The target was a HicB-like antitoxin of toxin-antitoxin system domain-containing protein from Planctomycetota.

Target sequence: MQTFTVTIAKGEKFYIAQCKEHSNCFTQGKTIEEAIHNIKEVIELILEIKKPKIKVVLKEALVNAL

Starting antibody Fv, with VH and VL each numbered sequentially: VH: EVQLVQSGAEVKKPGESLKISCKGSGYTDPNAFDGWVRQMPGKGLEWMGIILILTSLPRYSPSFQGQVTISADKSITTAYLQWSSLKASDTAMYYCARKPGPRSTSEFPLWGQGTLVTVSS VL: DIVMTQTPLSSPVTLGQPASISCRSSQSLLDDDGNNYLSWLQQRPGQPPRLLIYEASNRASGVPDRFSGSGAGTDFTLKISRVEAEDVGVYYCMQLLQGPWTFGGGTKVEIK

Every structure and every statement about binding below came from computation, and none from experimental measurement.

## Trial 1: VH R59→V

In CDR-H2, VH R59 formed a salt bridge with target E48, hydrogen-bonded to the backbone of L45 and lay against I46 and E48. With the edit VH R59→V, computed binding fell sharply, and the start remained the best design so far. The variant could not be placed reliably on the target, probably because a short, neutral valine supplied neither the reach nor the charge of arginine.

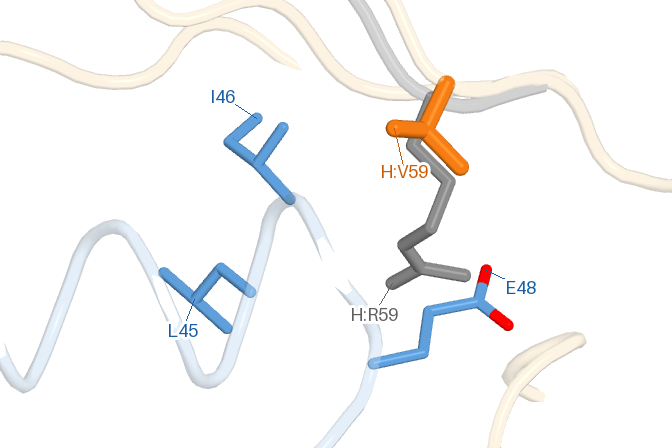
VH R59→V beside target L45, I46 and E48, with the old side chain gray, the new one orange and target residues blue. Each close-up shows one of several predicted models, with close polar atoms joined by dashes; the text goes by what most predictions agree on, which may be fewer bonds.

## Trial 2: VH S106→L + VL L97→Y

VH S106 in CDR-H3 had no lasting contact with the target, and VL L97 in CDR-L3 only grazed target K50. VH S106→L + VL L97→Y came out ahead in the prediction, and both edits were carried forward. VH L106 packed against target L45, VL Y97 lay along target K50 and made a backbone hydrogen bond with it, and VH I50 gained contact with target I46. Fuller burial of the hydrophobic helix face or a firmer hold on the following loop could each have explained the gain.

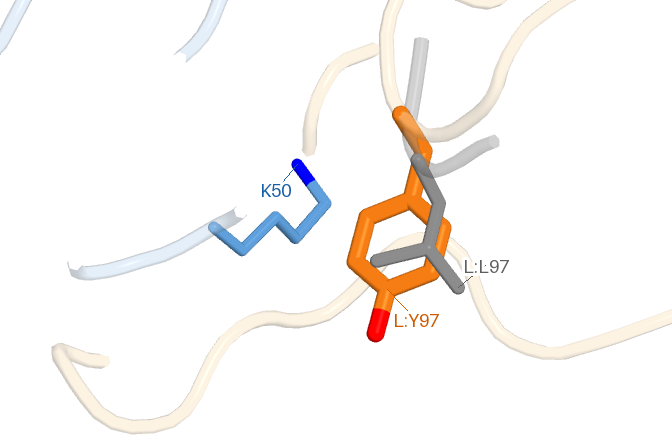
VL L97→Y beside target K50.

## Trial 3: VH I50→Y + VL G99→F

VH I50 in CDR-H2 rested on target L45 and I46, while VL G99 in CDR-L3 brushed target E48. By the model, VH I50→Y + VL G99→F was far less likely to bind, and it was dropped. No dependable complex emerged. Either aromatic ring may have been too large for the space around the end of the target helix.

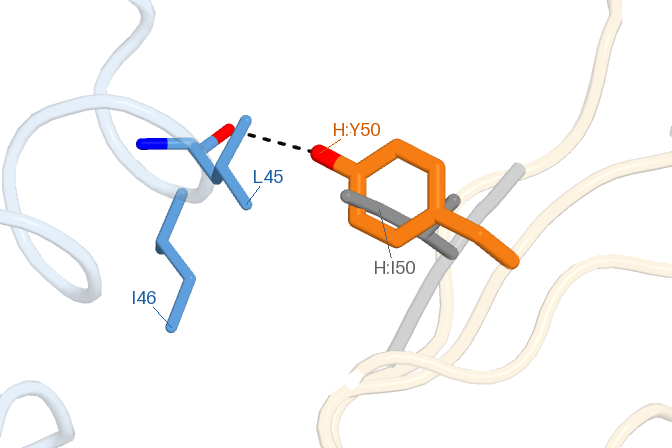
VH I50→Y with target L45 and I46.

## Trial 4: VH I50→M + VH P102→K

VH I50→M + VH P102→K replaced the same isoleucine and a CDR-H3 proline that lightly touched target H37 and N38. The pair ranked lower and was not kept. VH K102 formed a salt bridge with target E34 but also approached the positive target K30. VH M50 held target L45 without I46, and VH L57 lost target C25. Repulsion or thinner packing may have outweighed the new charge pair.

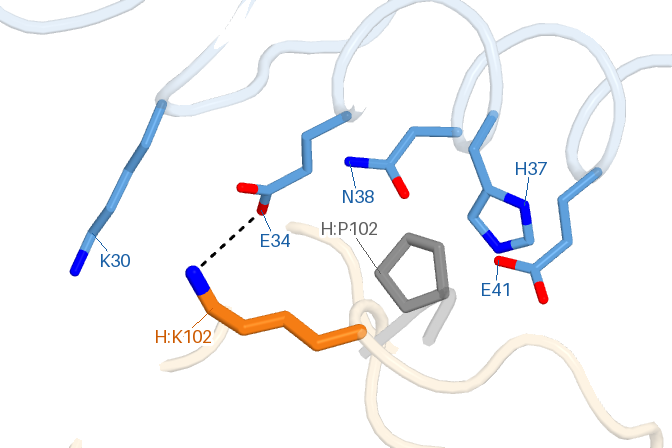
VH P102→K among target K30, E34, H37, N38 and E41.

## Trial 5: VH F33→H + VH L57→I

VH F33 in CDR-H1 covered E41, V42, L45 and I46 of the target helix, and VH L57 in CDR-H2 met target N24, C25 and I46. The predicted effect of VH F33→H + VH L57→I was strongly negative, so neither edit stayed. The binding mode became uncertain. A polar histidine plausibly suited the largely hydrophobic patch poorly, although isoleucine's branch close to the backbone could also have disturbed packing.

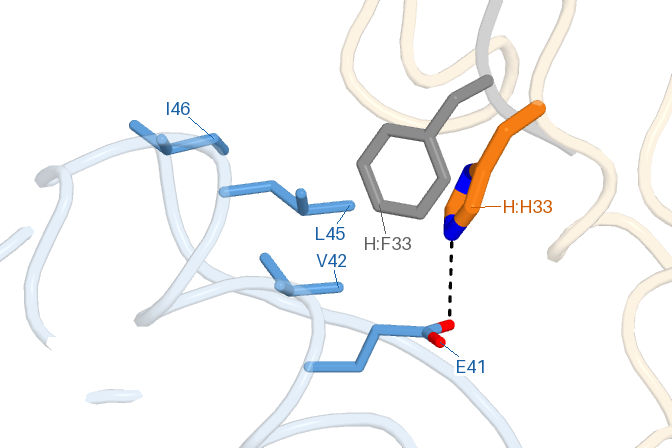
VH F33→H against target E41, V42, L45 and I46.

## Trial 6: VH L54→Y + VL Y97→R

VH L54 in CDR-H2 sat on the target strand at T27 and Q28, and VL Y97 engaged target K50. VH L54→Y + VL Y97→R came out far behind in the prediction and was discarded. With no trustworthy arrangement to inspect, the cause stayed open: tyrosine might have crowded the strand, or arginine might have been repelled by the target lysine.

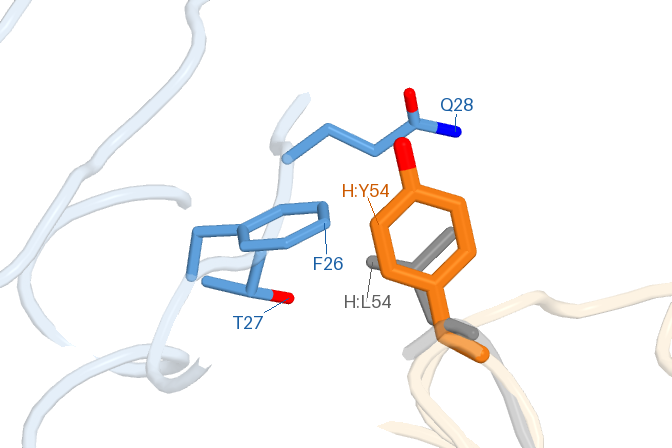
VH L54→Y near target F26, T27 and Q28.

## Trial 7: VH F33→R + VH R103→Y

VH F33→R + VH R103→Y altered the phenylalanine on the target helix and a CDR-H3 arginine in marginal contact with target H37. This variant ranked far lower than the best design so far and was set aside. It lacked a well-defined position on the target. Burying a charge among target V42, L45 and I46 seemed the likelier cause, though the edits were not separated.

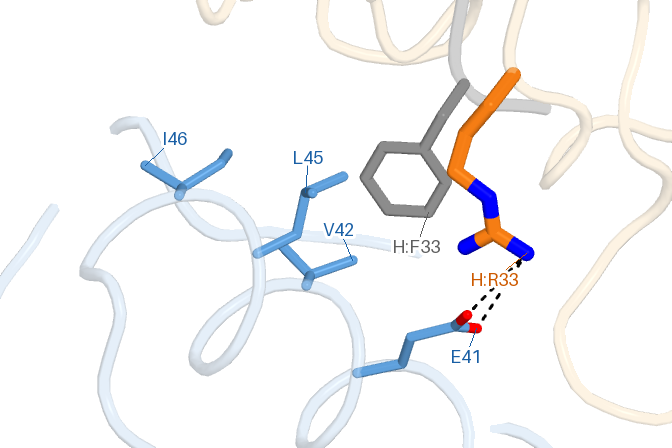
VH F33→R with target E41, V42, L45 and I46.

## Trial 8: VH R59→F

VH R59→F put an aromatic ring in place of the arginine that engaged target E48, I46 and the L45 backbone. Computed binding went down steeply, and arginine was retained. As with valine, the model settled on no reliable complex. The similar result for small and large hydrophobic residues suggested that this position depended on charge and hydrogen bonding more than on bulk.

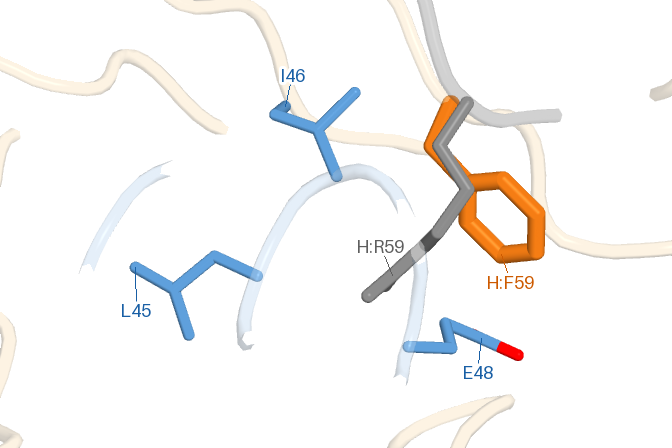
VH R59→F next to target L45, I46 and E48.

## Trial 9: VH L57→F + VL G99→Y

VH L57 contacted target N24, C25 and I46, and VL G99 lay just within reach of target E48. VH L57→F + VL G99→Y had a large negative predicted effect and was not adopted. The variant's placement was too uncertain to yield contacts. Both aromatic replacements of VL G99 had now fared badly, consistent with a lack of room there, but each had been accompanied by another edit.

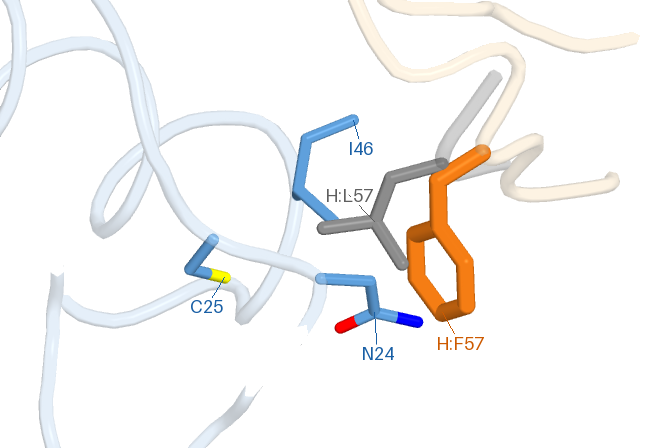
VH L57→F beside target N24, C25 and I46.

## Trial 10: VH F33→V

VH F33→V shrank the side chain spanning target E41, V42, L45 and I46 while keeping it hydrophobic. The design became less likely to bind, by the model, and phenylalanine stayed. VH V33 merely skimmed target L45, VH I50 lost target I46, and VH L106 lost target L45. New packing of VH P30 on target Q28 and VH L52 on target I46 did not compensate. The ring apparently both covered the helix and supported neighbouring contacts.

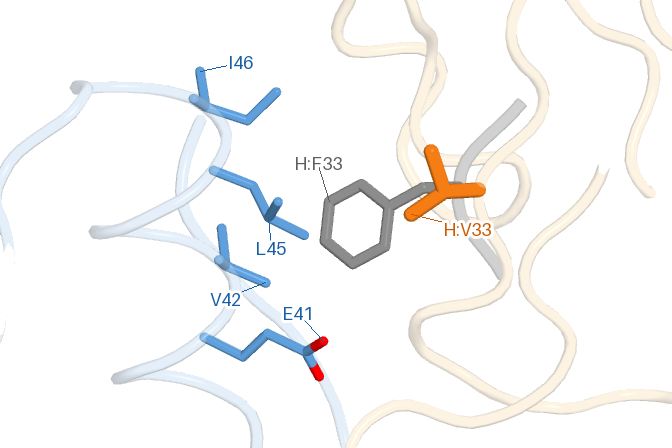
VH F33→V facing target E41, V42, L45 and I46.

## Trial 11: VH P102→G

VH P102→G removed the CDR-H3 proline that made only glancing contact with target H37 and N38. Computed binding went up by a large margin, giving a new best design so far. The backbone of VH G102 hydrogen-bonded to target E41. Glycine has the amide hydrogen that proline lacks, as well as much more conformational freedom, which probably let the loop present its backbone to the glutamate.

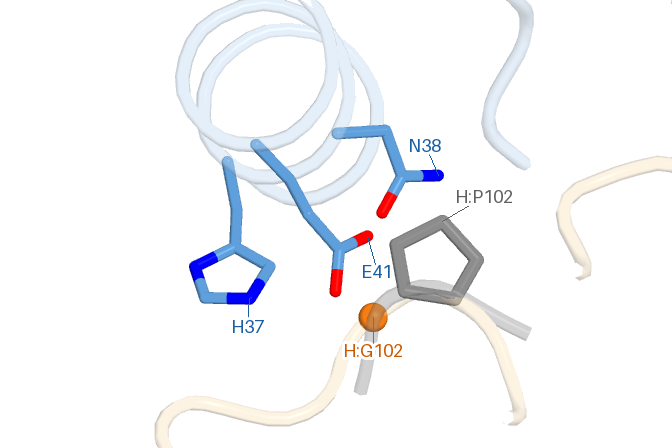
VH P102→G near target H37, N38 and E41.

## Trial 12: VH L52→P + VL Y97→E

VH L52 in CDR-H2 leaned on target V42, and VL Y97 on target K50. VH L52→P + VL Y97→E came out behind in the prediction and was dropped. VL E97 kept the backbone hydrogen bond, and both it and VL D31 formed salt bridges with target K50. VH P52 met target I46 instead of V42, and VH L54 gained target F26, but VH I50 lost target L45 and VH L57 lost target C25. Proline may have reshaped CDR-H2 at a cost the added charge pairs could not cover.

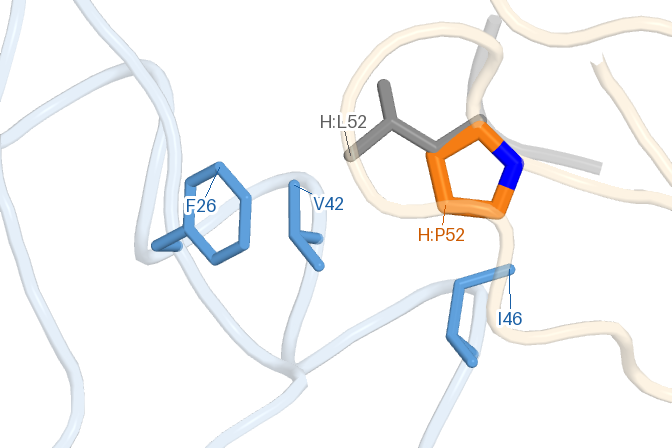
VH L52→P with target F26, V42 and I46.

## Trial 13: VH K99→M + VH G102→A

In CDR-H3, VH K99 formed a salt bridge with target E41 and touched L45, while VH G102 hydrogen-bonded to the same glutamate. VH K99→M + VH G102→A ranked far lower, so both edits were rejected. VH M99 preserved only the packing on target L45, VH A102 lay loosely by target H37, N38 and E41, and VH I50 lost target I46. The combined loss of polar bonds to target E41 was the likely reason.

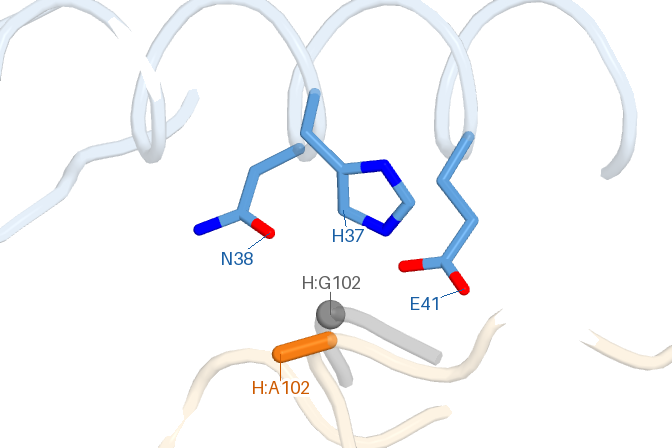
VH G102→A beside target H37, N38 and E41.

## Trial 14: VH L52→Y + VH L57→M

VH L52→Y + VH L57→M changed two CDR-H2 leucines, the first against target V42 and the second against target N24, C25 and I46. The predicted effect was positive, and both edits joined the best design so far. VH Y52 hydrogen-bonded to target T27 and packed against T27, V42 and I46, linking strand and helix. The flexible VH M57 kept the leucine's contacts and reached target L47, although VH I50 lost target L45. Greater reach at either position may have produced the gain.

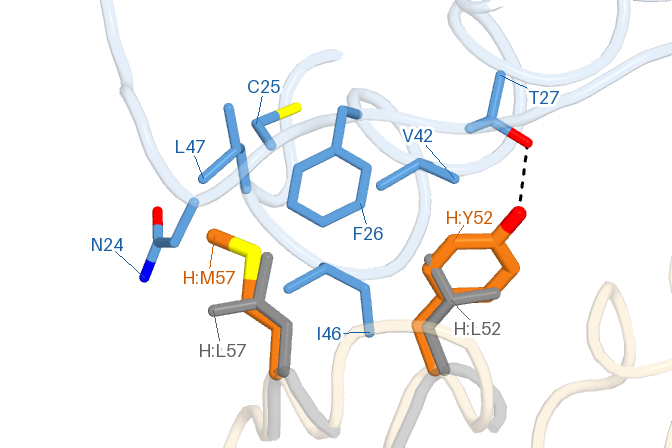
VH L52→Y + VH L57→M among target N24, C25, F26, T27, V42, I46 and L47.

## Trial 15: VH I51→L + VL Y97→W

VH I51 in CDR-H2 scarcely reached target I46, whereas VL Y97 held target K50 through packing and a backbone hydrogen bond. VH I51→L + VL Y97→W left computed binding essentially unchanged and was not carried forward. Both new residues reproduced the old contacts, and VH I50 regained target L45. Either aromatic ring seemed able to support the target lysine.

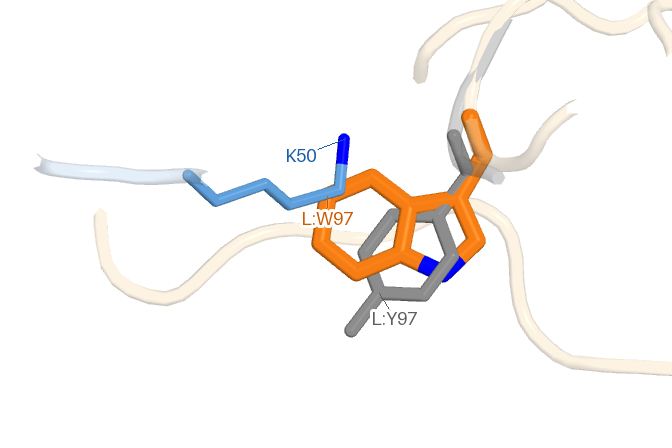
VL Y97→W next to target K50.

## Trial 16: VH Y52→D

VH Y52→D replaced the tyrosine that hydrogen-bonded to target T27 and spanned T27, V42 and I46. The model made this variant less likely to bind, and tyrosine was kept. VH D52 contacted only target I46, and VH M57 lost target C25. Aspartate was probably too short to link strand and helix, and its charge was ill suited to the hydrophobic surface.

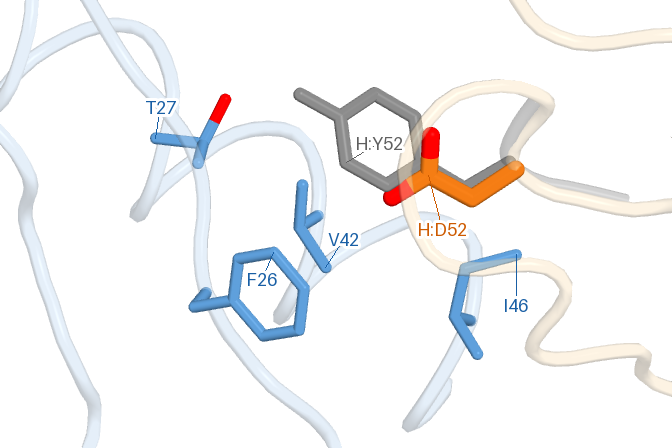
VH Y52→D near target F26, T27, V42 and I46.

## Trial 17: VH K99→N + VL P100→G

VH K99 paired with target E41 and rested on L45, while VL P100 in CDR-L3 had no persistent target contact. VH K99→N + VL P100→G ranked lower and was discarded. VH N99 no longer engaged the target steadily, and VL G100 only brushed target E48. The lost salt bridge offered the simplest explanation, though a looser CDR-L3 could have contributed.

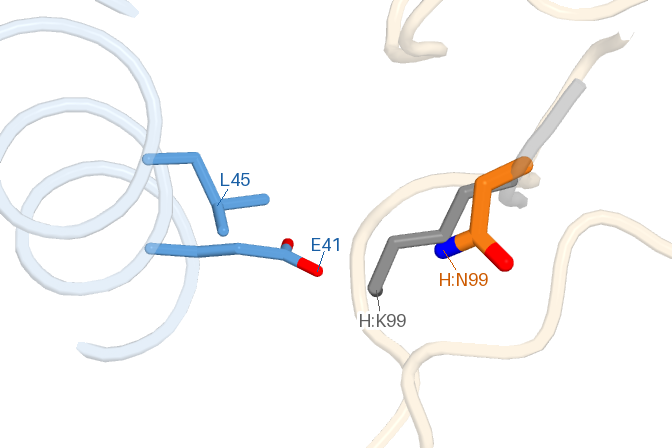
VH K99→N with target E41 and L45.

## Trial 18: VL D31→Q

VL D31→Q neutralised a CDR-L1 aspartate in faint contact with target K51. It came out about level in the prediction, and the best design so far stood. VL Q31 grazed target K50, and the salt bridge between VL D33 and target K51 disappeared, suggesting that this charge pair contributed little.

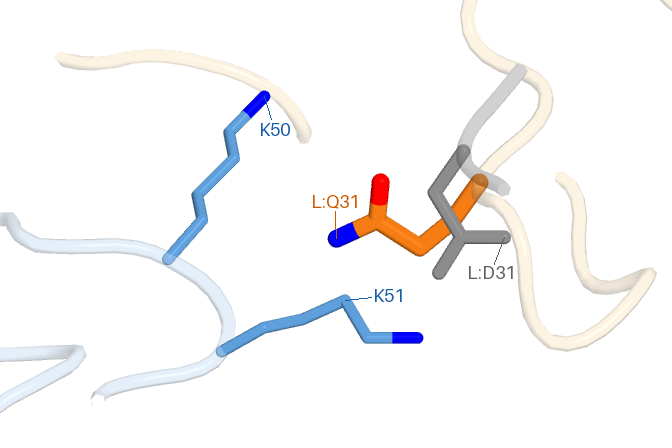
VL D31→Q beside target K50 and K51.

## The final design and the target's preferences

The overall best design came from trial 14 and ranked far higher than the start in predicted binding. It carried VH L52→Y + VH L57→M + VH P102→G + VH S106→L + VL L97→Y.

Final sequence: VH: EVQLVQSGAEVKKPGESLKISCKGSGYTDPNAFDGWVRQMPGKGLEWMGIIYILTSMPRYSPSFQGQVTISADKSITTAYLQWSSLKASDTAMYYCARKPGGRSTLEFPLWGQGTLVTVSS VL: DIVMTQTPLSSPVTLGQPASISCRSSQSLLDDDGNNYLSWLQQRPGQPPRLLIYEASNRASGVPDRFSGSGAGTDFTLKISRVEAEDVGVYYCMQLYQGPWTFGGGTKVEIK

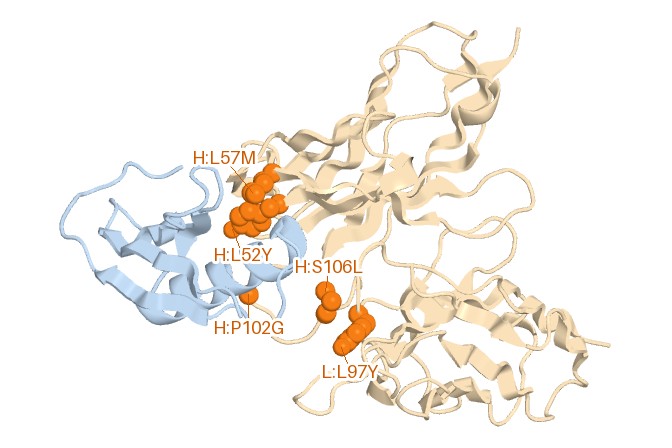
The whole final complex, with the target pale blue, the binder pale orange and side chains that differ from the start as orange spheres.

The predictions favored hydrophobic cover over target V42, L45 and I46, centred on a large nonpolar ring at VH 33 and supported by VH L106 and VL W101. Acidic target residues flanking this patch called for complementary partners: arginine at VH 59 for E48, and lysine at VH 99 with a glycine backbone at VH 102 for E41. Tyrosine at VH 52, favored together with methionine at VH 57, extended the interface toward the target strand and adjoining loop, while VH N31, L54 and T55 also lined the strand. Tyrosine or tryptophan at VL 97 suited target K50.

The predictions disfavored hydrophobic replacements for VH R59, a small side chain at VH 33, aspartate at VH 52 and proline at VH 102. Less certainly, because the evidence came from paired edits, they also argued against polar or charged residues at VH 33, neutral residues at VH 99, proline at VH 52, arginine at VL 97, and aromatic bulk at VL 99 or VH 50, 54 and 57.